Nanobody substitutions against an Rrf2 family transcriptional regulator

The nanobody covers a mostly helical surface of an Rrf2 family transcriptional regulator from Candidatus Magasanikbacteria, where leucine, valine and alanine side chains lie among polar ones. All structures and outcomes here come from computational prediction, and real binding may differ.

Target: MFLINKQVDYAVQFLLVLASLPKKESLSLRIFSQNRNISFLFLQKIARALKAAGFIDASKGVRGGYFLKVDSQEITLKTVVEALEGKYNALACMKDSYDCPVTQLCLSKNVLSQVQMDILHTMEKYTLSKMATYK

Starting nanobody: QVQLQESGGGLVQAGGSLRLSCAASGRTDSIAVMGWFRQAPGKEREFVAAILLSLDFTNYADSVKGRFTISRDNAKNTVYLQMNSLKPEDTAVYYCAARNTLVAYDGYDYWGQGTQVTVSS

The two are predicted to dock like this:
Amino acid sequence: MFLINKQVDYAVQFLLVLASLPKKESLSLRIFSQNRNISFLFLQKIARALKAAGFIDASKGVRGGYFLKVDSQEITLKTVVEALEGKYNALACMKDSYDCPVTQLCLSKNVLSQVQMDILHTMEKYTLSKMATYK
Amino acid sequence: QVQLQESGGGLVQAGGSLRLSCAASGRTDSIAVMGWFRQAPGKEREFVAAILLSLDFTNYADSVKGRFTISRDNAKNTVYLQMNSLKPEDTAVYYCAARNTLVAYDGYDYWGQGTQVTVSS
């Protein structure tokens, strides 16, 4: 389970906080960095990935502020993982196409595809709202 | 489903302190955010403070930053509002509120009955 790491954890925390704020308010990365004791540079990397995925955007006229661009119900653990690690399936496929001499590739592909589908379905069930209930 | 019961309101002199409490009962496992709002006579209800329970992340209205502190009791689904350096402008009915979803924009799903806070000069 290499899809869930510190990047994903911090991204989920950031999105949870954004979803909890009043609609007119944005969140400064520096305030979030200080509150959670997370490297500001690391959070900038995460924010760039989340913005590229269309989940957040920068507020105009606000210094370093971000707000949710989509409804929080559209965000799941699956979509966050894909925003940050989004080439995992593609990387696995690219690696196995030409450099794998194993003759049982067809059987392994079917099993791994099913396991991957089960993992993705499980992660999709965890919306921001559901994740917010875990204390 | 969720019931909120406030306590701790009252009369206090300017510069004084008061602590409000809000106890949640019922389906409290689904609550994501608890907060405080206030309404002064002739004015609209305004946001005061909120806490995201999963992360203990707090946020405040500009008018109360540095004077008010929201917190919670881990053992008792209870949220507190510590109000210091009270001003006559803080006179209002204070309402506890809870959200069990993080749907952006729309407000709180559950409300208490309110408790009067009066700050005399």

Numbering is sequential along each chain, not an antibody scheme. Residues belong to the binder unless marked as the target's. Each candidate is made from the running best, initially the starting nanobody, and compared with it.

1. With D29→Q, A32→Y and L55→V, predicted binding is much weaker, and no reliable pose emerges. In CDR1, D29 and A32 only graze the target. L55 in CDR2 rests on target Q13, L16 and R36, with a backbone hydrogen bond to that arginine. The shorter valine may not span this patch.

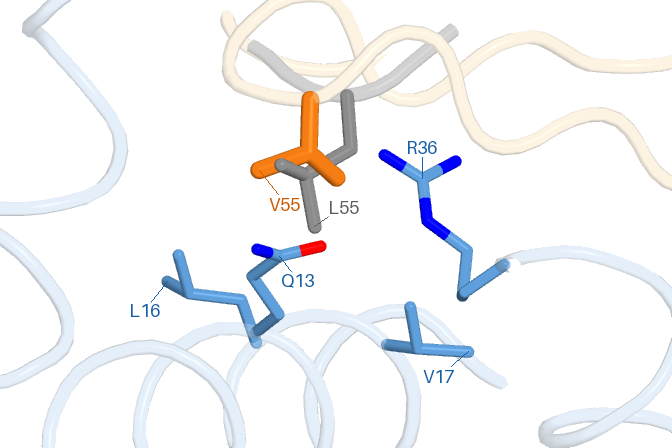
L55→V beside target Q13, L16, V17 and R36, with the old side chain gray, the new one orange and the target blue. The close-ups each come from a single predicted structure, whose polar contacts are dashed; a bond that most other predictions lack is treated as absent in the text.

2. I31→R, S54→D and L55→I greatly underperform in silico, leaving the pose uncertain. I31 only brushes target K135, while S54 lies against target A132, a nonpolar partner for a new charge. Isoleucine matches leucine in size but branches nearer the backbone, which may fit poorly.

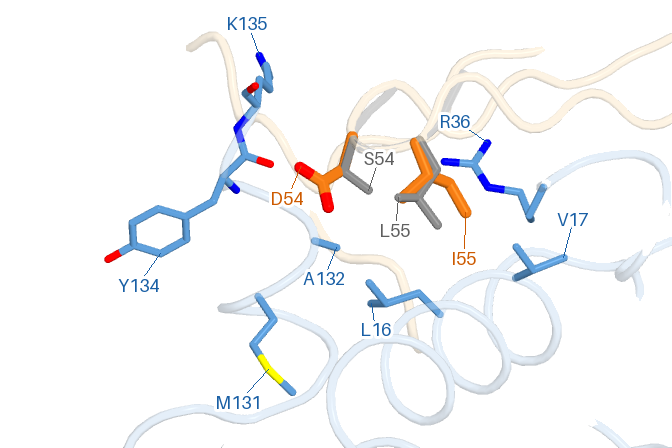
L55→I and S54→D overlaid on the earlier pose, near target L16, R36 and A132.

3. D29→T, F57→S and T101→D are expected to reduce affinity sharply. The complex cannot be placed with confidence. F57 in CDR2 covers target V17 and N35, and serine would probably leave that surface bare. D29 and T101 make only glancing contacts.

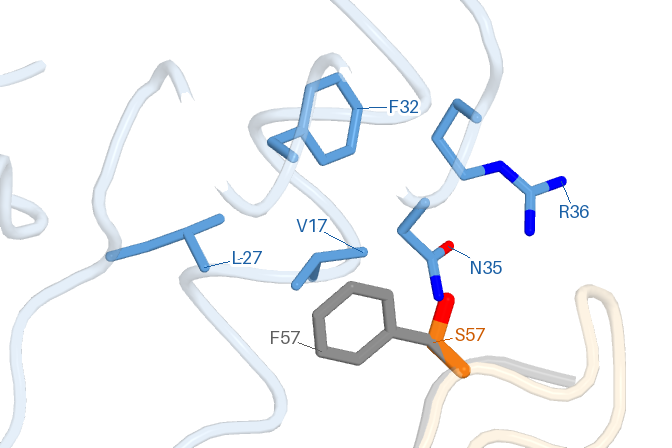
F57→S overlaid on the earlier pose, near target V17, F32 and N35.

4. After S30→R, L52→G and S54→K, the modelled interface deteriorates badly and has no dependable pose. S30 is peripheral, but L52 in CDR2 sits on target L16, V17 and S20. Glycine removes this hydrophobic side chain, and lysine brings a long, charged one toward target A132.

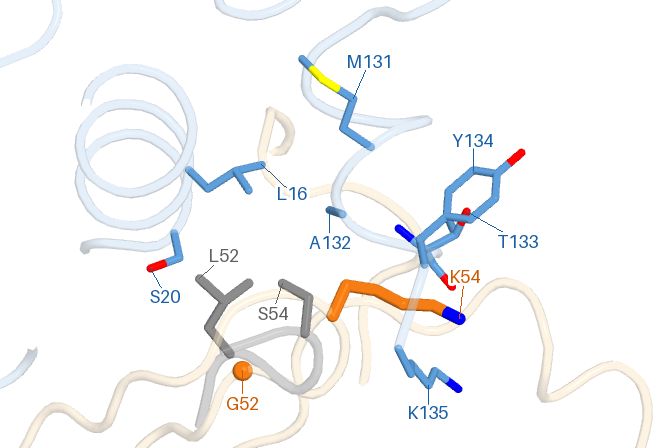
S54→K and L52→G overlaid on the earlier pose, near target L16, S20 and A132.

5. S54→V, L102→W and Y105→W give far weaker predicted binding, without a settled pose. L102 in CDR3 nestles against target A19, S20 and A132 and makes backbone hydrogen bonds to target S72 and S129. Tryptophan may be too large there. Y105's contact with target K23 could also be disturbed.

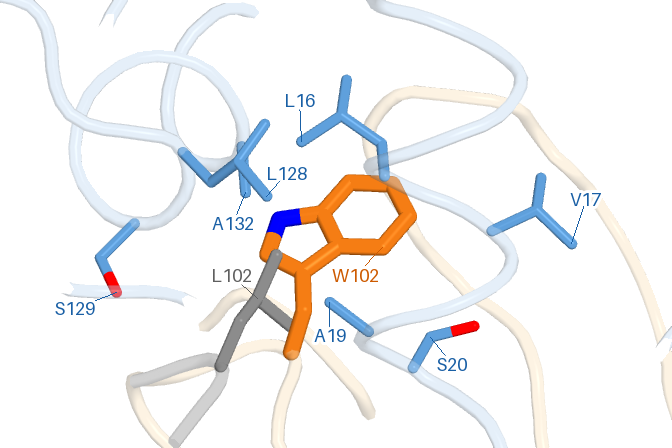
L102→W overlaid on the earlier pose, near target A19, S20 and A132.

6. The candidate with V33→S, S54→V and N59→E underperforms heavily in silico and finds no clear placement. V33 touches target S20, and N59 touches target L21. Serine offers less packing surface, and glutamate would set a charge beside a leucine, so either could contribute.

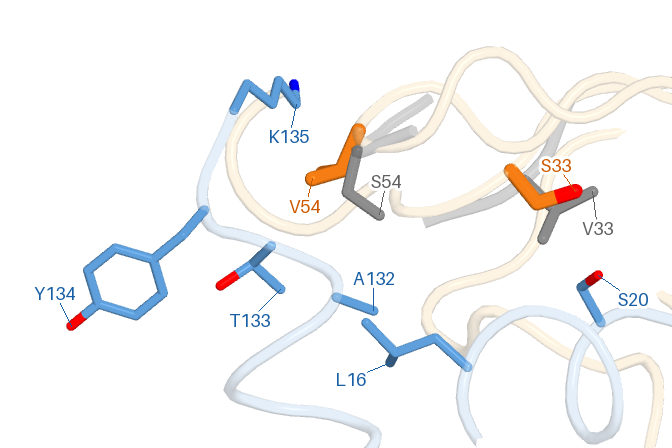
S54→V and V33→S overlaid on the earlier pose, near target S20 and A132.

7. With S54→P, F57→Y and Y105→L, the modelled interface deteriorates greatly, and the pose is unresolved. Proline may distort CDR2 beside target A132, tyrosine adds a hydroxyl to the ring lying on target V17, and leucine replaces the ring against target K23. Their effects cannot be separated.

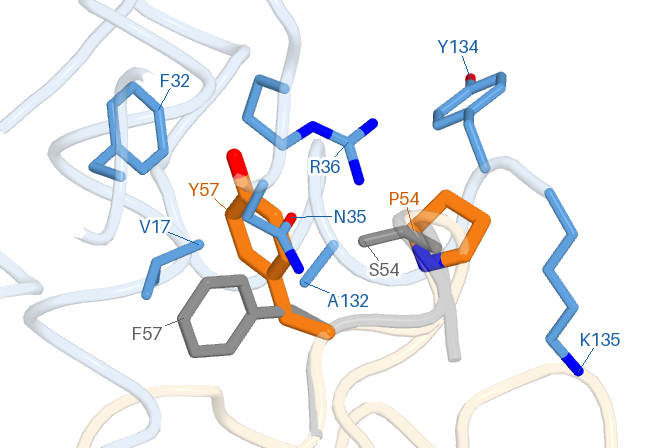
F57→Y and S54→P overlaid on the earlier pose, near target V17, N35 and A132.

8. L55→A, N59→R and R99→D are expected to reduce affinity greatly, with no trustworthy pose. R99 in CDR3 hydrogen-bonds to the backbone of target S20, and aspartate cannot act as such a donor. Alanine also removes most of the side chain that meets target Q13, L16 and R36.

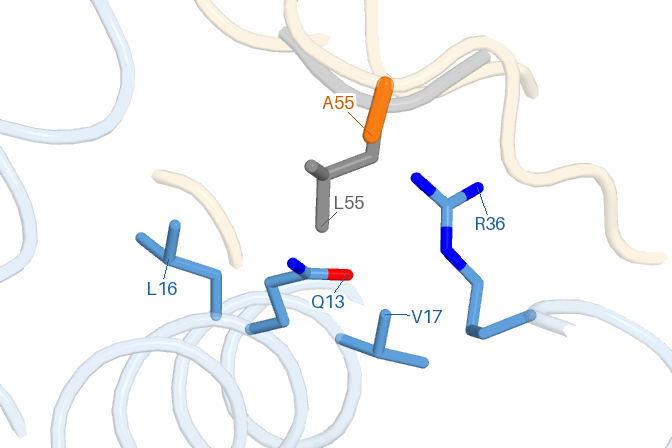
L55→A overlaid on the earlier pose, near target Q13, L16 and R36.

9. Predicted binding for S30→I, S54→G and L55→K is much weaker, and the docking is ambiguous. Glycine gives up the side chain against target A132, while lysine may be repelled by target R36. Every replacement of L55 so far accompanies a large loss, suggesting that leucine's shape matters, though none is tested alone.

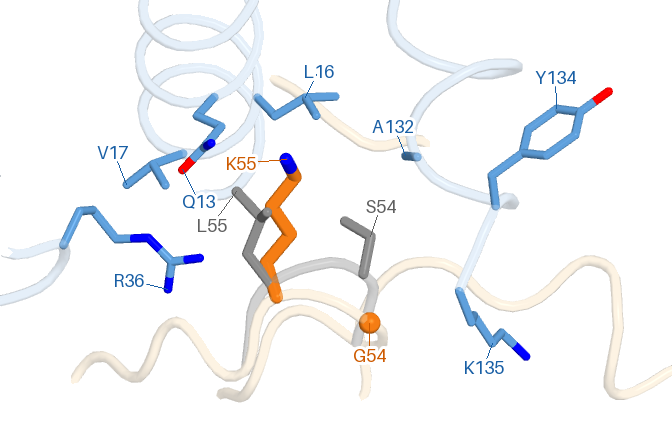
L55→K and S54→G overlaid on the earlier pose, near target Q13, R36 and A132.

10. F57→M, L102→Q and V103→T underperform by a wide margin in silico and yield no credible pose. Methionine lacks the flat ring that lies on target V17 and N35, and glutamine puts an amide among target alanines. Threonine roughly preserves V103's shape against target Q73.

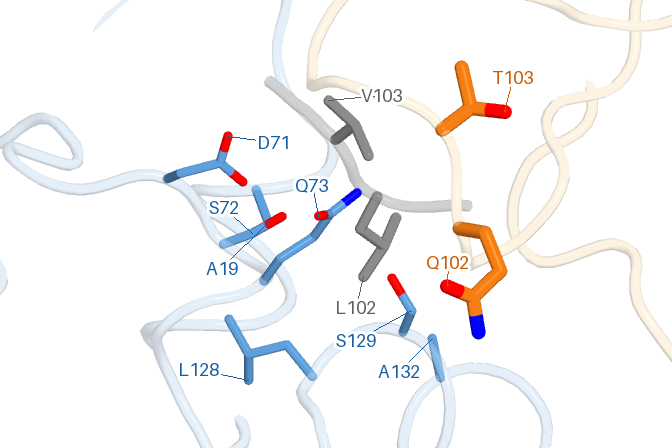
L102→Q and V103→T overlaid on the earlier pose, near target A19, Q73 and A132.

11. Under S54→M, N59→K and L102→N, the modelled interface deteriorates severely, with no definite pose. Asparagine is close to leucine in size but polar, so the site beside target A19 and A132 may need both a modest size and a hydrophobic surface. The longer side chains at 54 and 59 could also interfere.

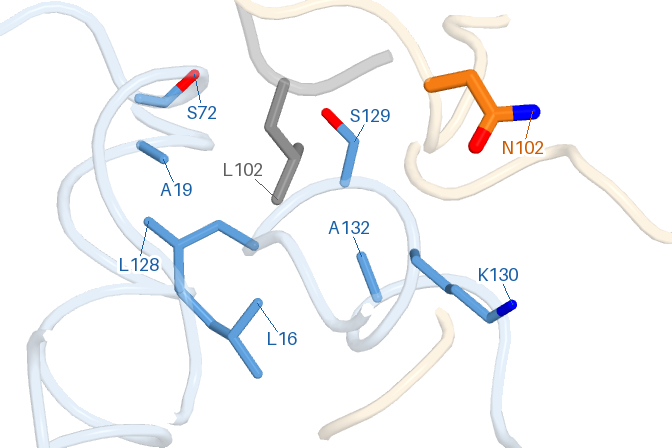
L102→N overlaid on the earlier pose, near target A19, S129 and A132.

12. T28→L, S54→N and R99→P make predicted binding far weaker and leave the placement in doubt. T28 scarcely reaches target K135. Proline cannot supply R99's hydrogen bond to target S20 and may bend CDR3, while asparagine may crowd target A132.

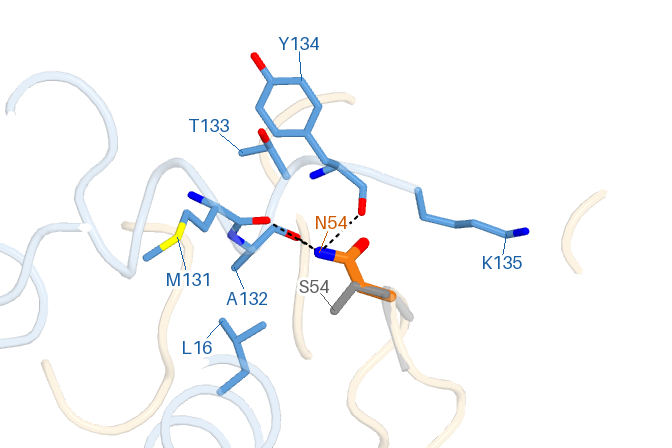
S54→N near target L16, A132 and K135.

13. A32→L, V103→S and D106→E are expected to enhance affinity, and this candidate becomes the running best. Where A32 grazed target A132, leucine packs against target S129, A132 and T133, plausibly filling spare room along that helix. S103 keeps the contact with target Q73 and adds a backbone hydrogen bond to target S72. Neither D106 nor E106 holds a steady contact. T101 gains a hydrogen bond to target S129, while L102 loses touch with target A132. No single substitution can be credited.

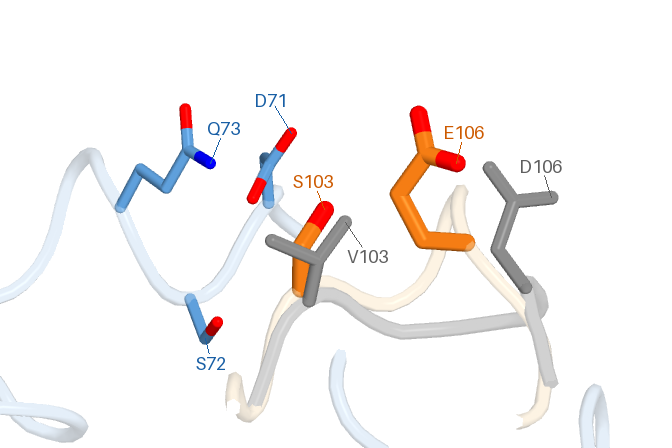
V103→S and D106→E near target D71, S72 and Q73.

14. V33→H, N59→I and S103→K greatly underperform the running best in silico. H33 and I59 still meet target S20 and L21, respectively, but K103 only skims target S72 and Q73, losing serine's backbone hydrogen bond. Also gone are the hydrogen bonds from R99 to target S20 and from T101 to target S129, and L32's packing on target S129. The larger side chains may push CDR3 out of position.

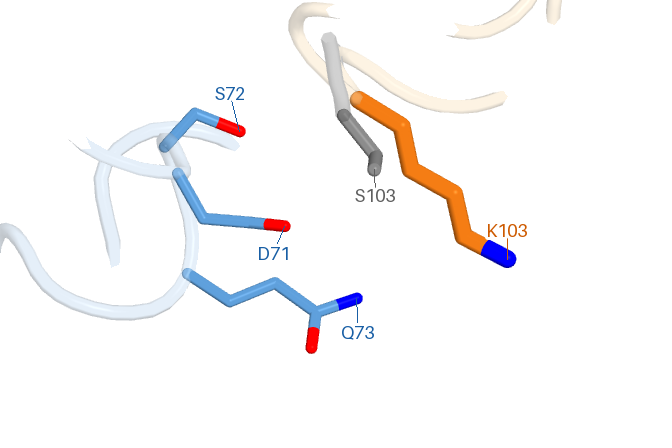
S103→K near target D71, S72 and Q73.

15. With L32→F, R99→K and L102→Q, predicted binding is much weaker, and no convincing pose remains. In the running best, R99 bonds to the backbones of target A19 and S20, an arrangement lysine may not reproduce despite its charge. Phenylalanine may overfill the space by target A132, and glutamine again makes position 102 polar.

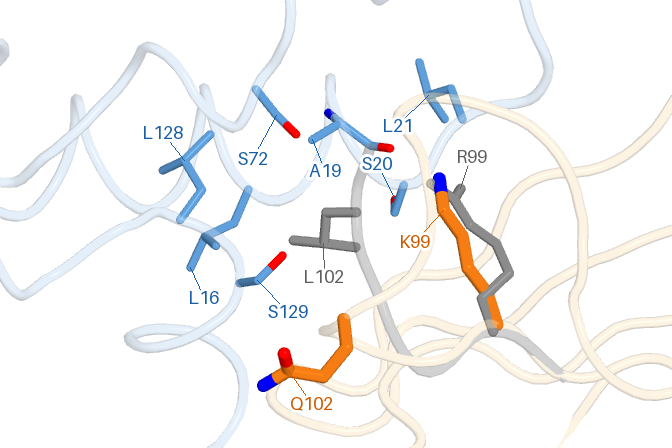
L102→Q and R99→K overlaid on the earlier pose, near target A19, S20 and S129.

16. L52→T, Y105→N and Y108→N are expected to reduce affinity steeply, and the pose is indeterminate. Threonine, like glycine earlier, probably covers too little of target L16, V17 and S20. The asparagines remove Y105's ring, now against target D71, and Y108's, which just reaches target S20.

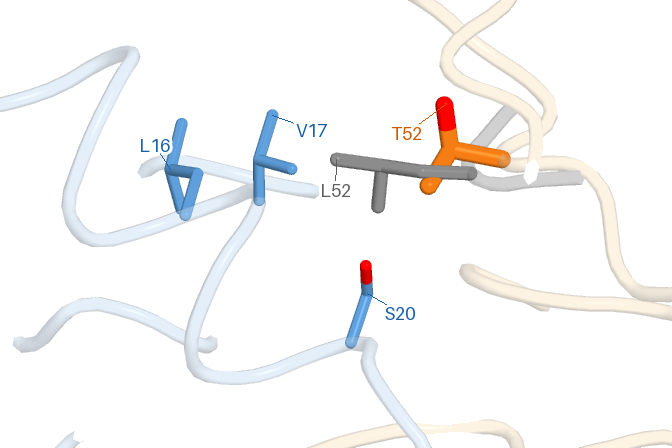
L52→T overlaid on the earlier pose, near target L16, V17 and S20.

17. With L53→F, T58→P and T101→S, the modelled interface improves, making this the running best. Positions 53 and 58, previously without steady contacts, now graze target K135 and N35, respectively, and S101 loses threonine's hydrogen bond to target S129. These contacts do not explain the gain. Elsewhere, F57 adds packing on target F32 and R36, and framework F47 on target E25, while L55 leaves target L16. A subtle reshaping of CDR2 may be responsible.

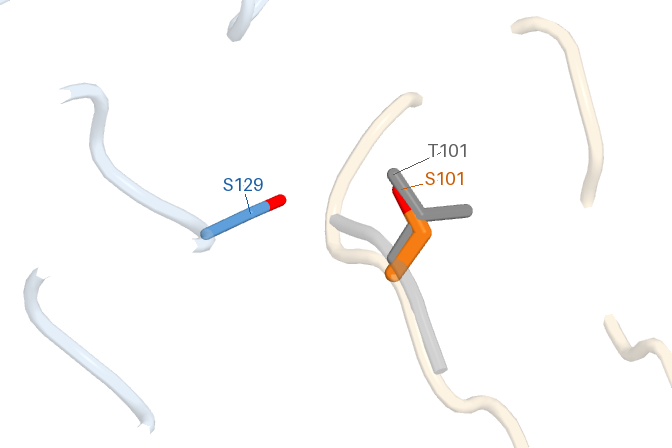
T101→S beside target S129.

The best design overall is candidate 17, which carries A32→L, L53→F, T58→P, T101→S, V103→S and D106→E. It far outperforms the starting nanobody in silico, and its interface is predicted with confidence.

Final nanobody: QVQLQESGGGLVQAGGSLRLSCAASGRTDSILVMGWFRQAPGKEREFVAAILFSLDFPNYADSVKGRFTISRDNAKNTVYLQMNSLKPEDTAVYYCAARNSLSAYEGYDYWGQGTQVTVSS

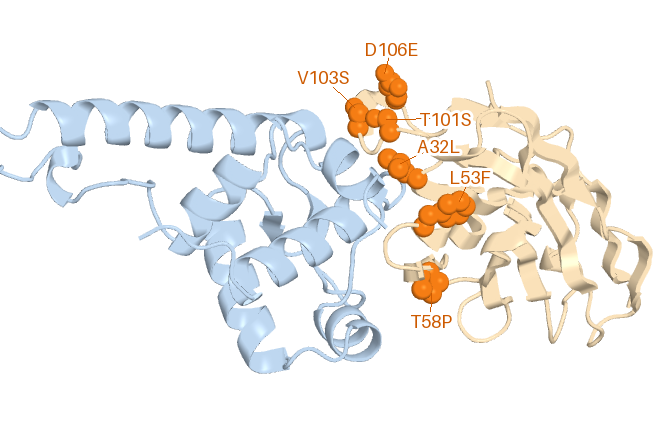
The final complex, with the target pale blue, the binder pale orange and side chains that differ from the start as orange spheres.

The predictions favor hydrophobic side chains of the right shape on this target's helices: L52 on target L16, V17 and S20; L55 on target Q13 and R36; F57 on target V17, L27, F32, N35 and R36; L102 between target A19, S20, L128, S129 and A132; and L32 on target A132 and T133. They also favor arginine at 99, bonding to the backbones of target A19 and S20, and a small serine at 103, bonding to target S72 and Q73. Compact V33, S54 and N59, along with framework F47, complete the interface.

The changes to avoid, on these predictions, are shrinking or rebranching the CDR2 leucines at 52 and 55, replacing F57, R99 or S54, making 102 polar or bulky, and putting a long, charged side chain at 103. Because substitutions are always tested in groups, each of these preferences is an inference.